An arginine sits in a loop at the edge of a helical surface, and the nanobody we are looking at gathers aromatic side chains around it. That arginine belongs to our target, a bacterial ferritin-like domain-containing protein. Every structure and every effect on binding here comes from computation, and none is a laboratory measurement.

The target sequence: MSLSNLQDLYVDELKDLYNAEHQILKALPKMAKAATAPQLKDAFNHHLEETERQVERLEQIFHDLGKTPRGKKCIGMEGLIEEGKELLKEDAEPSVKDAGLISAAQRVEHYEMAAYGTVRTYAQILGYEEQARALQETLNEEGETDHKLTELAQGSINTKAQAEEGDAEQEDMEEDMGDESSMRRNQERSYSR

The starting nanobody: QWQLVESGGGLVQAGGSLRLSCTASGFTVRYRWTGWYRQTAGNEREWVAFIAFAGTTFYADSVKGRFTISRDNAKNTVYLQMNSLKPEDTAVYYCAATKDEYDYDERADFYWGQGTPVTVSS

Backbone model:
């Protein structure tokens, strides 16, 4: 495809997003199956329904443009999905796997937020007001999903994953378990606790 | 085992109409790109019409306004209503569906039917 103007770039980016959404549709059922926490499974299943509607919005945009949505593979999303698949191959405690699934899912959401924000702005510049509103609706849904995943992580999932590693060794009251010389004390600071 | 079976082809005079049907077994047409291609001797198959994942329809320029694709999920069937037929529409018509649900990629594999011949006489 020749990218001679903003219109061409807009269509190209929309094709990229259409492909990305289909990759996400294939991934979400597997993530829901792999998740252990019921609230995380519910979040993935709910987002599957949202993603189906997001695909519908893109299809309507392509219809209105008189363009087919086919012809492009989103390499960026392919990489993110592959990283999530590598996580699923690991033999990990259930809560540790859930924490990893949230990490993978949030990377996907942020990729989409960047891309949808971009195409929504292109639609505005090109004068496609209804298309811009549809893209904004999807952008809002992605942000809401990202926020929900953060709440799940901060509420219990990441904390529980951390606790599993220390259950037989440290009773914790002591020297901060974190113990010894320098070994472990600082590495955990980034987790809430 | 999967199968796509087309029907409804035949001989028709220019200006006439035909309705093609394609019934799937062994998989569902819901959540798949499903559609029709056509092929003349010595040429590659060309797409004619698709009904996309969420039900939106797309048509090749050569058939817009004359052909209508639809999908009946309950009957696991896709239809192509062909009106105002021209001699140039003479071809073997193939039903196609993407092999995986939710899969969409320009290089996605398709399930293919065996084809149903359509001849439009002048």
């Amino acid at each position: 495809m020749s990218l001679s103007n903003l219109q061409d770039l807009y269509v190209d980016e929309l094709k990229d997003l259409y492909n990305a959404e289909h990759q996400i549709l294939k991934a979400l059922p597997k993530m829901a199956k792999a998740a252990t926490a019921p609230q995380l499974k519910d979040a993935f299943n709910h987002h599957l329904e949202e993603t189906e509607r997001q695909v519908e919005r893109l299809e309507q945009i392509f219809h209105d443009l008189g363009k087919t949505p086919r012809g492009k593979k989103c390499i960026g999303m392919e990489g993110l999905i592959e990283e999530g698949k590598e996580l699923l191959k690991e033999d990990a405690e259930p809560s540790v796997k859930d924490a990893g699934l949230i990490s993978a899912a949030q990377r996907v959401e942020h990729y989409e937020m960047a891309a949808y924000g971009t195409v929504r702005t292109y639609a505005q510049i090109l004068g496609y007001e209804e298309q811009a509103r549809a893209l904004q609706e999807t952008l809002n849904e992605e942000g809401e999903t990202d926020h929900k995943l953060t709440e799940l992580a901060q509420g219990s999932i990441n904390t529980k994953a951390q606790a599993e590693e220390g259950d037989a060794e440290q009773e914790d009251m002591e020297e901060d378990m974190g113990d010894e010389s320098s070994m472990r004390r600082n590495q955990e600071r980034s987790y809430s606790r | 085992q999967w199968q796509l079976v087309e029907s409804g082809g035949g001989l028709v005079q220019a200006g006439g109409s035909l309705r093609l049907s394609c019934t799937a077994s062994g998989f569902t047409v819901r959540y798949r790109w499903t559609g029709w291609y056509r092929q003349t001797a010595g040429n590659e198959r060309e797409w004619v019409a698709f009904i996309a994942f969420a039900g939106t329809t797309f048509y090749a320029d050569s058939v817009k306004g004359r052909f209508t694709i639809s999908r009946d999920n309950a009957k696991n069937t896709v239809y192509l209503q062909m009106n105002s037929l021209k001699p140039e529409d003479t071809a073997v018509y193939y039903c196609a569906a993407t092999k995986d649900e939710y899969d969409y990629d320009e290089r996605a594999d398709f399930y293919w039917g065996q084809g149903t011949p359509v001849t439009v006489s002048s």

Residues are numbered sequentially along each chain, without an antibody numbering scheme. The arginine is target Arg70, and around it lie binder Trp33, Phe50 and Tyr104, from the binding loops CDR1, CDR2 and CDR3 respectively. On the target's helices, Tyr18, His22, Leu25 and Lys26 face CDR3, while an acidic stretch of Glu52, Glu56 and Glu59 meets CDR2. Each trial makes a substitution in the parent sequence, meaning the best design so far, and is compared with it.

## Trial 1: E106D

E106D leaves predicted binding about where it is. Binder Glu106, in CDR3, only grazes target Arg70 and Gly71, and the shorter aspartate still brushes Arg70. With the charge preserved and so little contact at stake, there seems little to gain or lose. We keep glutamate.

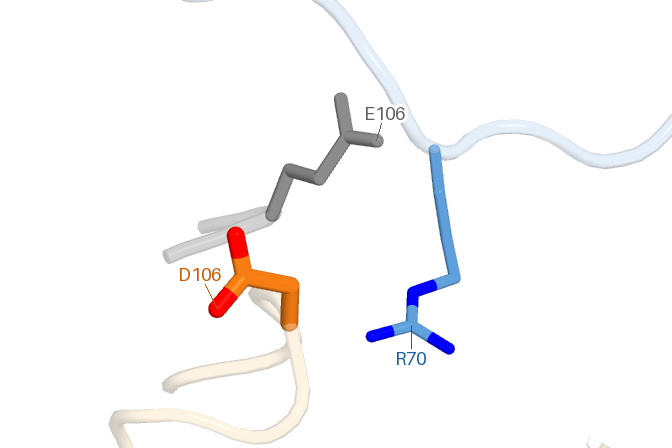
E106D beside target Arg70, with the old binder laid onto the new pose, the old side chain in gray, the new in orange and the target in blue. In every panel, a dashed line is a polar contact in that particular model; the text counts only contacts that most of the models share.

## Trial 2: A54G

In CDR2, A54G makes no appreciable difference to predicted affinity. Binder Ala54 rests against target Glu56 and hydrogen-bonds through its backbone to Glu59, whereas glycine only skims both. Since the contacts loosen without evident cost, the methyl group probably contributes little. Alanine stays.

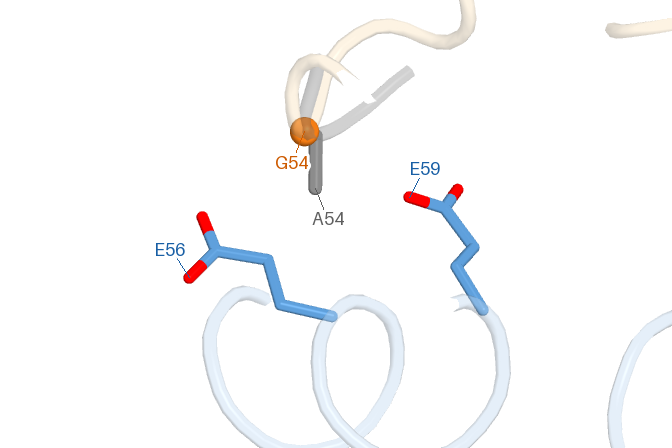
A54G with target Glu56 and Glu59.

## Trial 3: E101R

Reversing a CDR3 charge with E101R is predicted to boost binding. The old glutamate lies at the fringe of target Lys26, and the arginine makes no lasting contact with the target. But look next door: binder Asp100 now forms a salt bridge with Lys26. The benefit may therefore be indirect, through the shape of the loop or a lower negative charge near an acidic surface. Arg101 joins the parent sequence.

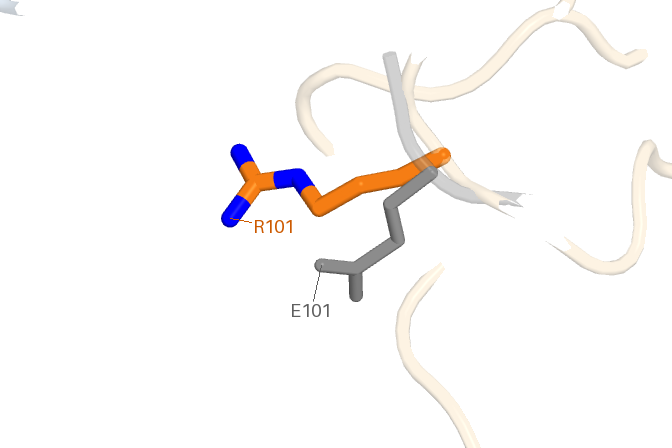
E101R, with no target residue close enough to be drawn.

## Trial 4: Y31R

With Y31R, in CDR1, predicted affinity rises. Binder Tyr31 has no steady partner across the interface, but arginine lies against target Glu52 and forms a salt bridge with it. A long, flexible side chain with a positive tip suits this acidic stretch, and the new pairing is the likely source of the gain. We carry Arg31 forward.

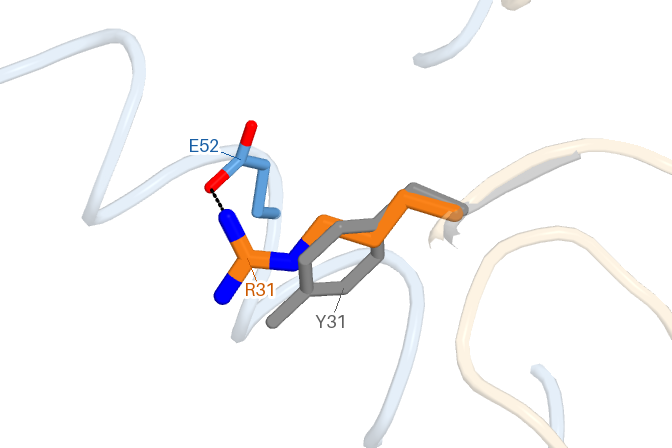
Y31R with target Glu52.

## Trial 5: A52Y

A52Y is expected to hurt. Binder Ala52, in CDR2, sits against target Glu59, while the much larger tyrosine reaches to Tyr18 and Pro69 instead. Binder Phe58 picks up target Lys67, but binder Trp47 and Phe50 both lose target Thr68, and Phe50 also loses Arg70. The ring appears to make room for itself at its neighbours' expense, so we retain alanine.

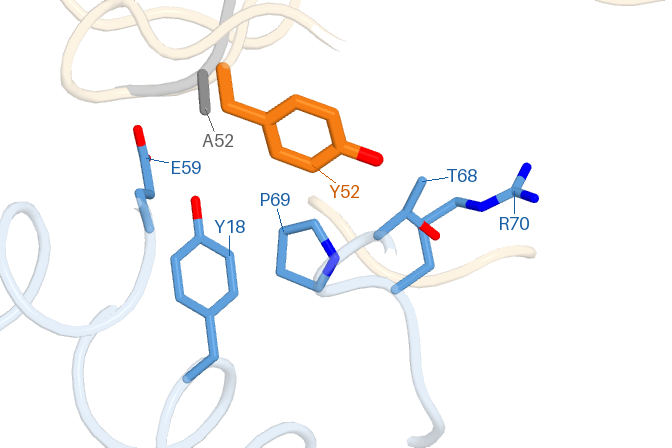
A52Y among target Tyr18, Glu59, Thr68, Pro69 and Arg70.

## Trial 6: A54D

The A54D variant is far less likely to bind, by the model. Aspartate keeps the contact with target Glu56 and the backbone hydrogen bond to Glu59, but brings its own negative charge close to Glu59. Binder Thr56 loses its hydrogen bond to that glutamate, and binder Phe50 and Phe53 come away from target Thr68 and Leu25, respectively.

New polar contacts elsewhere, including a salt bridge from binder Arg31 to target Glu56, do not compensate. Given that neutral alanine and glycine are both tolerated, charge repulsion is the natural inference. Ala54 remains.

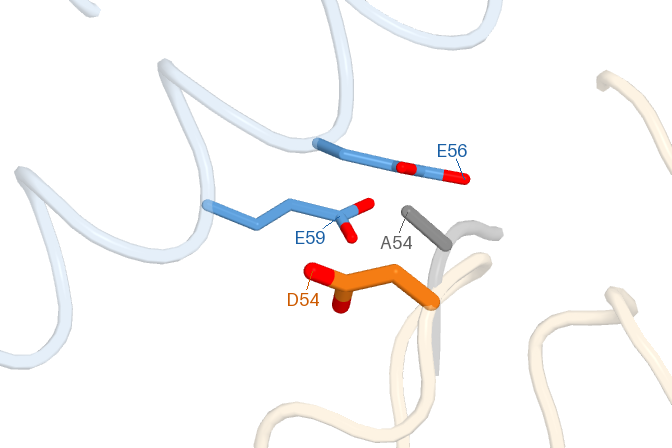
A54D with target Glu56 and Glu59.

## Trial 7: F58Y

Adding a hydroxyl in CDR2 with F58Y is predicted to diminish binding. Binder Phe58 spans target Phe62 and His63 on the helix and Thr68 and Pro69 in the loop. Tyrosine keeps those loop contacts and adds Lys67, but lets go of the helix. Perhaps the polar tip fits poorly and shifts the ring. The parent sequence keeps phenylalanine.

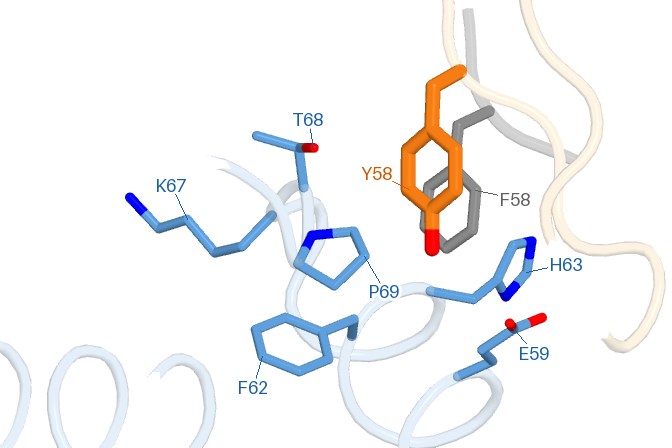
F58Y among target Glu59, Phe62, His63, Lys67, Thr68 and Pro69.

## Trial 8: Y102D

Y102D is expected to give a weaker binder. In CDR3, Tyr102 lies across target Leu25 and Lys26. Aspartate touches only the lysine, and despite their opposite charges no salt bridge appears. Elsewhere, binder Phe53 gains target His22 and binder Asp105 gains a backbone hydrogen bond to target Arg70, while binder Phe50 loses that arginine. Losing the ring's cover over the leucine plausibly explains the cost, and Tyr102 stays.

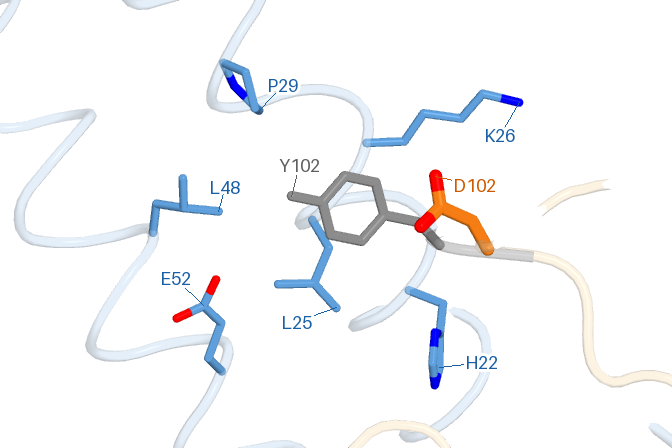
Y102D with target His22, Leu25, Lys26, Pro29, Leu48 and Glu52.

## Trial 9: W33L

W33L, in CDR1, is expected to help. Tryptophan and leucine both lean on target Arg70, so the differences lie around them. Binder Asp105 and Glu106 gain backbone hydrogen bonds to Arg70, and binder Phe53 reaches target His22. In exchange, binder Phe50 and Ala52 lose target Thr68 and Glu59, respectively, and binder Tyr104 loses its hydrogen bond to target Asn19.

One reading is that a smaller hydrophobic side chain still supports the arginine while letting CDR3 settle against it. Leu33 enters the parent sequence.

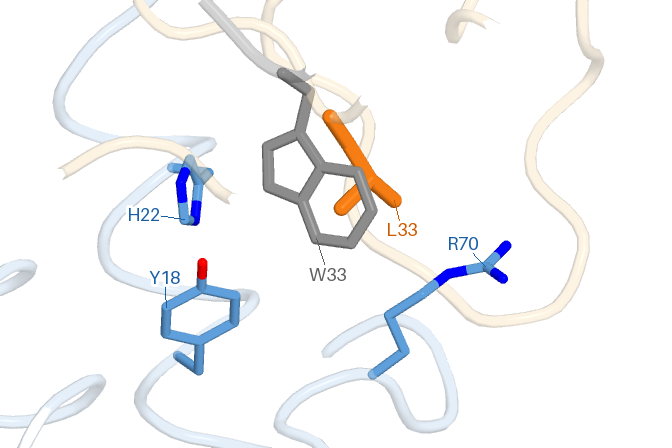
W33L with target Tyr18, His22 and Arg70.

## Trial 10: Y104F

Predicted affinity falls with Y104F, which removes a hydroxyl from CDR3. Either ring sits against target Tyr18 and His22, and binder Thr56 even gains a backbone hydrogen bond to target Glu59. The bond to target Asn19 is already absent from the parent sequence, so the contacts leave this result unexplained. We keep tyrosine.

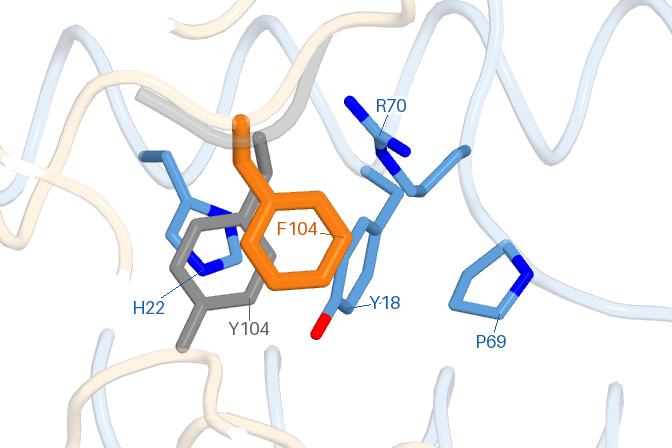
Y104F with target Tyr18, His22, Pro69 and Arg70.

## Trial 11: L33P

By the model, L33P makes the nanobody less likely to bind. Binder Leu33 touches target Arg70, whereas proline has no consistent target contact. Binder Phe53 also loses target His22 and Leu25, and binder Trp47 loses target Thr68. Gains such as a hydrogen bond from binder Tyr37 to Arg70 fall short of offsetting this. Smaller is not always better here: proline may lack the reach, or its ring may distort the backbone. Leucine is retained.

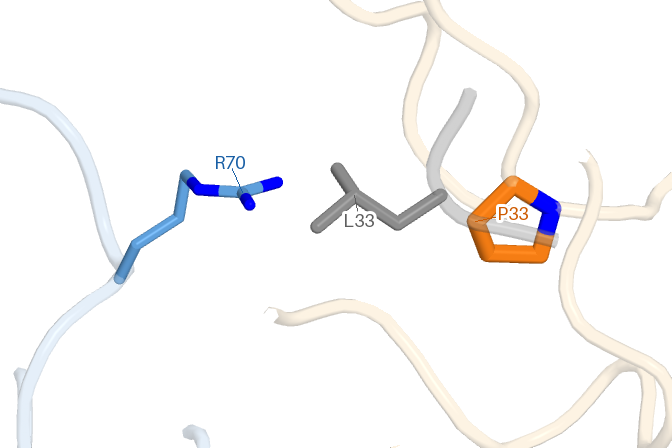
L33P with target Arg70.

## Trial 12: T56I

T56I, in CDR2, is predicted to be roughly neutral. Isoleucine preserves threonine's packing against target Glu59 and His63 but cannot make its side-chain hydrogen bond to Glu59. Meanwhile, binder Ala52 and Phe58 come into contact with that glutamate, so extra packing may balance the missing bond. Thr56 stays in place.

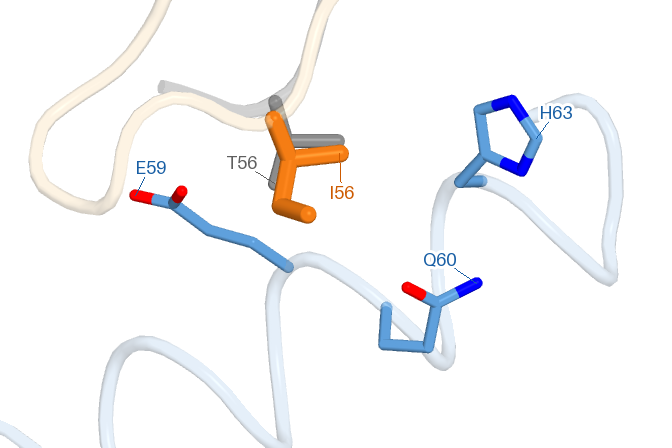
T56I with target Glu59, Gln60 and His63.

## Trial 13: Y104R

With Y104R, predicted affinity falls sharply. Arginine still lies against target Tyr18 and His22, as tyrosine does. Binder Ala52 gains target Glu59, but the hydrogen bond between the backbones of binder Glu106 and target Gly71 disappears. A flexible, charged chain may be a poor stand-in for a ring here and may unsettle CDR3, though the contacts only partly explain so large a drop. Tyr104 remains.

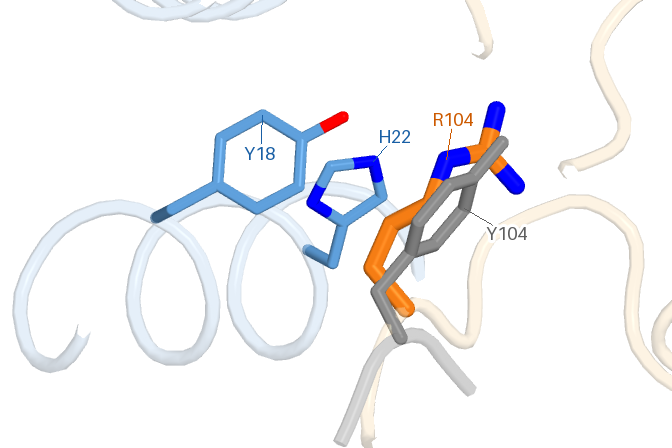
Y104R with target Tyr18 and His22.

## Trial 14: F53I

The F53I variant is expected to be a much weaker binder. From CDR2, Phe53 nestles among target His22, Leu25, Glu52 and Val55, with a backbone hydrogen bond to Glu59. Isoleucine makes only glancing contact with target Tyr18, His22, Val55 and Glu59. Both side chains are hydrophobic, which suggests that this spot needs the length and flat face of the ring. We keep phenylalanine.

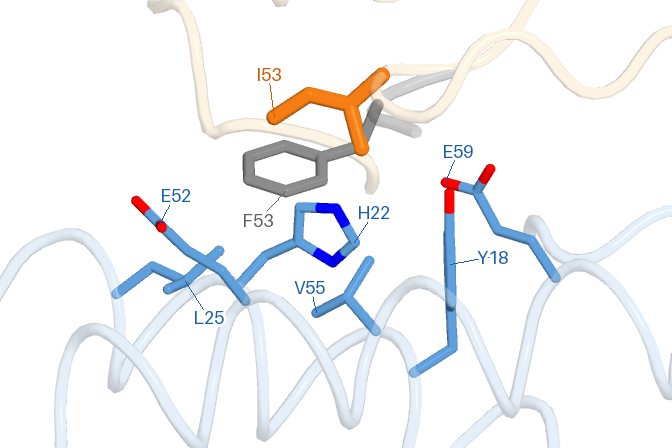
F53I among target Tyr18, His22, Leu25, Glu52, Val55 and Glu59.

## Trial 15: E106D

E106D, now made in the current parent sequence, has little predicted effect. Binder Glu106 by now rests on target Gly71 and Lys72, with backbone hydrogen bonds to Arg70 and Gly71. Aspartate retains only the packing and backbone bond at Gly71. That bond does not require a long side chain, which may explain the tolerance. Glutamate stays.

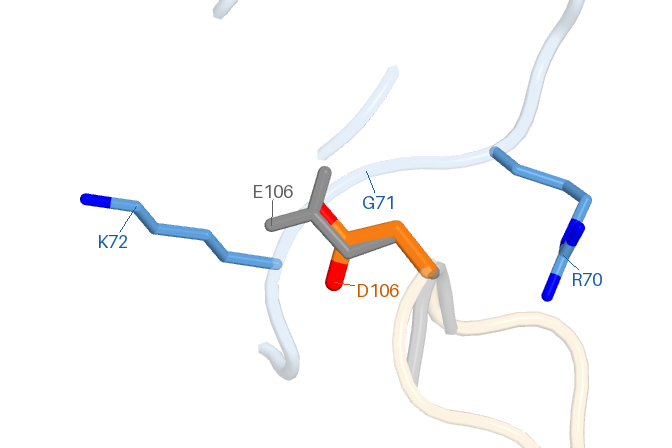
E106D with target Arg70, Gly71 and Lys72.

## Trial 16: R31T

R31T is predicted to diminish binding. Short, uncharged threonine finds no stable target contact, so arginine's salt bridge to target Glu52 is gone. The bridge from binder Asp100 to target Lys26 goes too, and new contacts with target His22 and Glu59 do not make up the difference. With both tyrosine and threonine trailing arginine, charge and reach seem to be what count. Arg31 is retained.

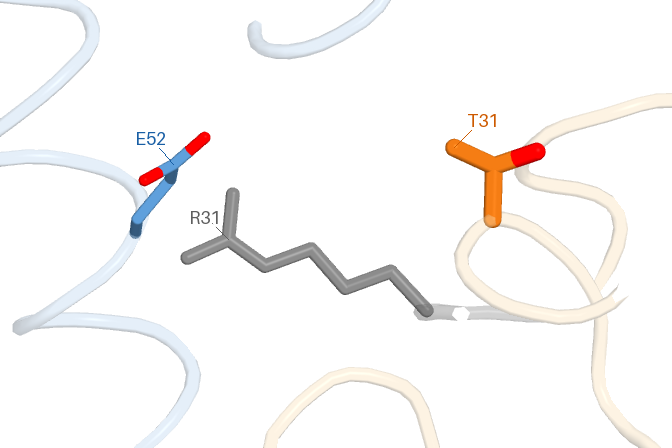
R31T with target Glu52.

## Trial 17: F58N

F58N is expected to hurt severely. In the parent sequence, binder Phe58 contacts target Phe62, His63, Lys67, Thr68 and Pro69. With asparagine, the model cannot place the nanobody reliably, so we have no new contacts to interpret. A small polar amide presumably cannot fill the space between helix and loop as the ring does. Phe58 stays.

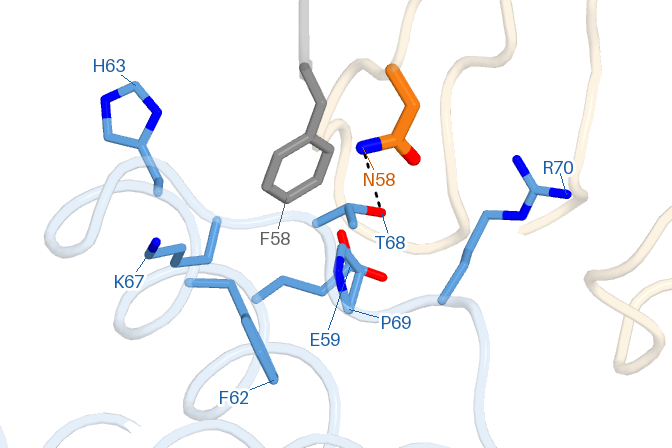
F58N with target Glu59, Phe62, His63, Lys67, Thr68, Pro69 and Arg70.

## The resulting design

The best design overall is Y31R+W33L+E101R. It is expected to be a much stronger binder than the starting nanobody, and its interface is modelled with confidence.

Its sequence: QWQLVESGGGLVQAGGSLRLSCTASGFTVRRRLTGWYRQTAGNEREWVAFIAFAGTTFYADSVKGRFTISRDNAKNTVYLQMNSLKPEDTAVYYCAATKDRYDYDERADFYWGQGTPVTVSS

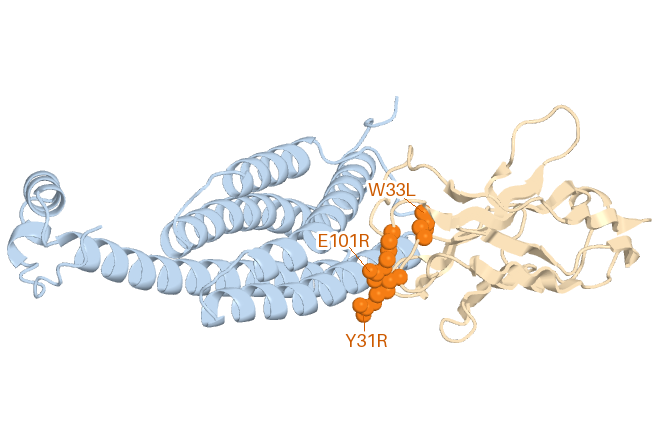
The whole final complex, with the target in pale blue, the binder in pale orange and the side chains that differ from the start as orange spheres.

So what does this target want from a binder? Above all, the predictions favor well-fitted aromatic rings. Binder Phe53 lies against target Leu25 and Val55, binder Phe58 spans target Phe62 and Pro69, and binder Tyr104 meets target Tyr18 and His22. Each non-aromatic replacement tried at these positions carries a large predicted cost, and even exchanging phenylalanine and tyrosine is unfavorable at 58 and 104. Binder Tyr102 adds cover over target Leu25 and Lys26.

Around those rings, the predictions favor arginine at binder position 31, to pair with target Glu52, and arginine over glutamate at binder position 101, apparently for indirect reasons. They prefer a medium-sized hydrophobic residue, leucine, at binder position 33 beside target Arg70, and small residues at binder positions 52 and 54. There is some freedom too, since the binder tolerates glycine at 54, isoleucine at 56 and aspartate at 106.

What the predictions advise against, besides giving up those rings, is a bulky side chain at binder position 52, proline at 33 and especially a negative charge at 54, where the binder faces the target's row of glutamates.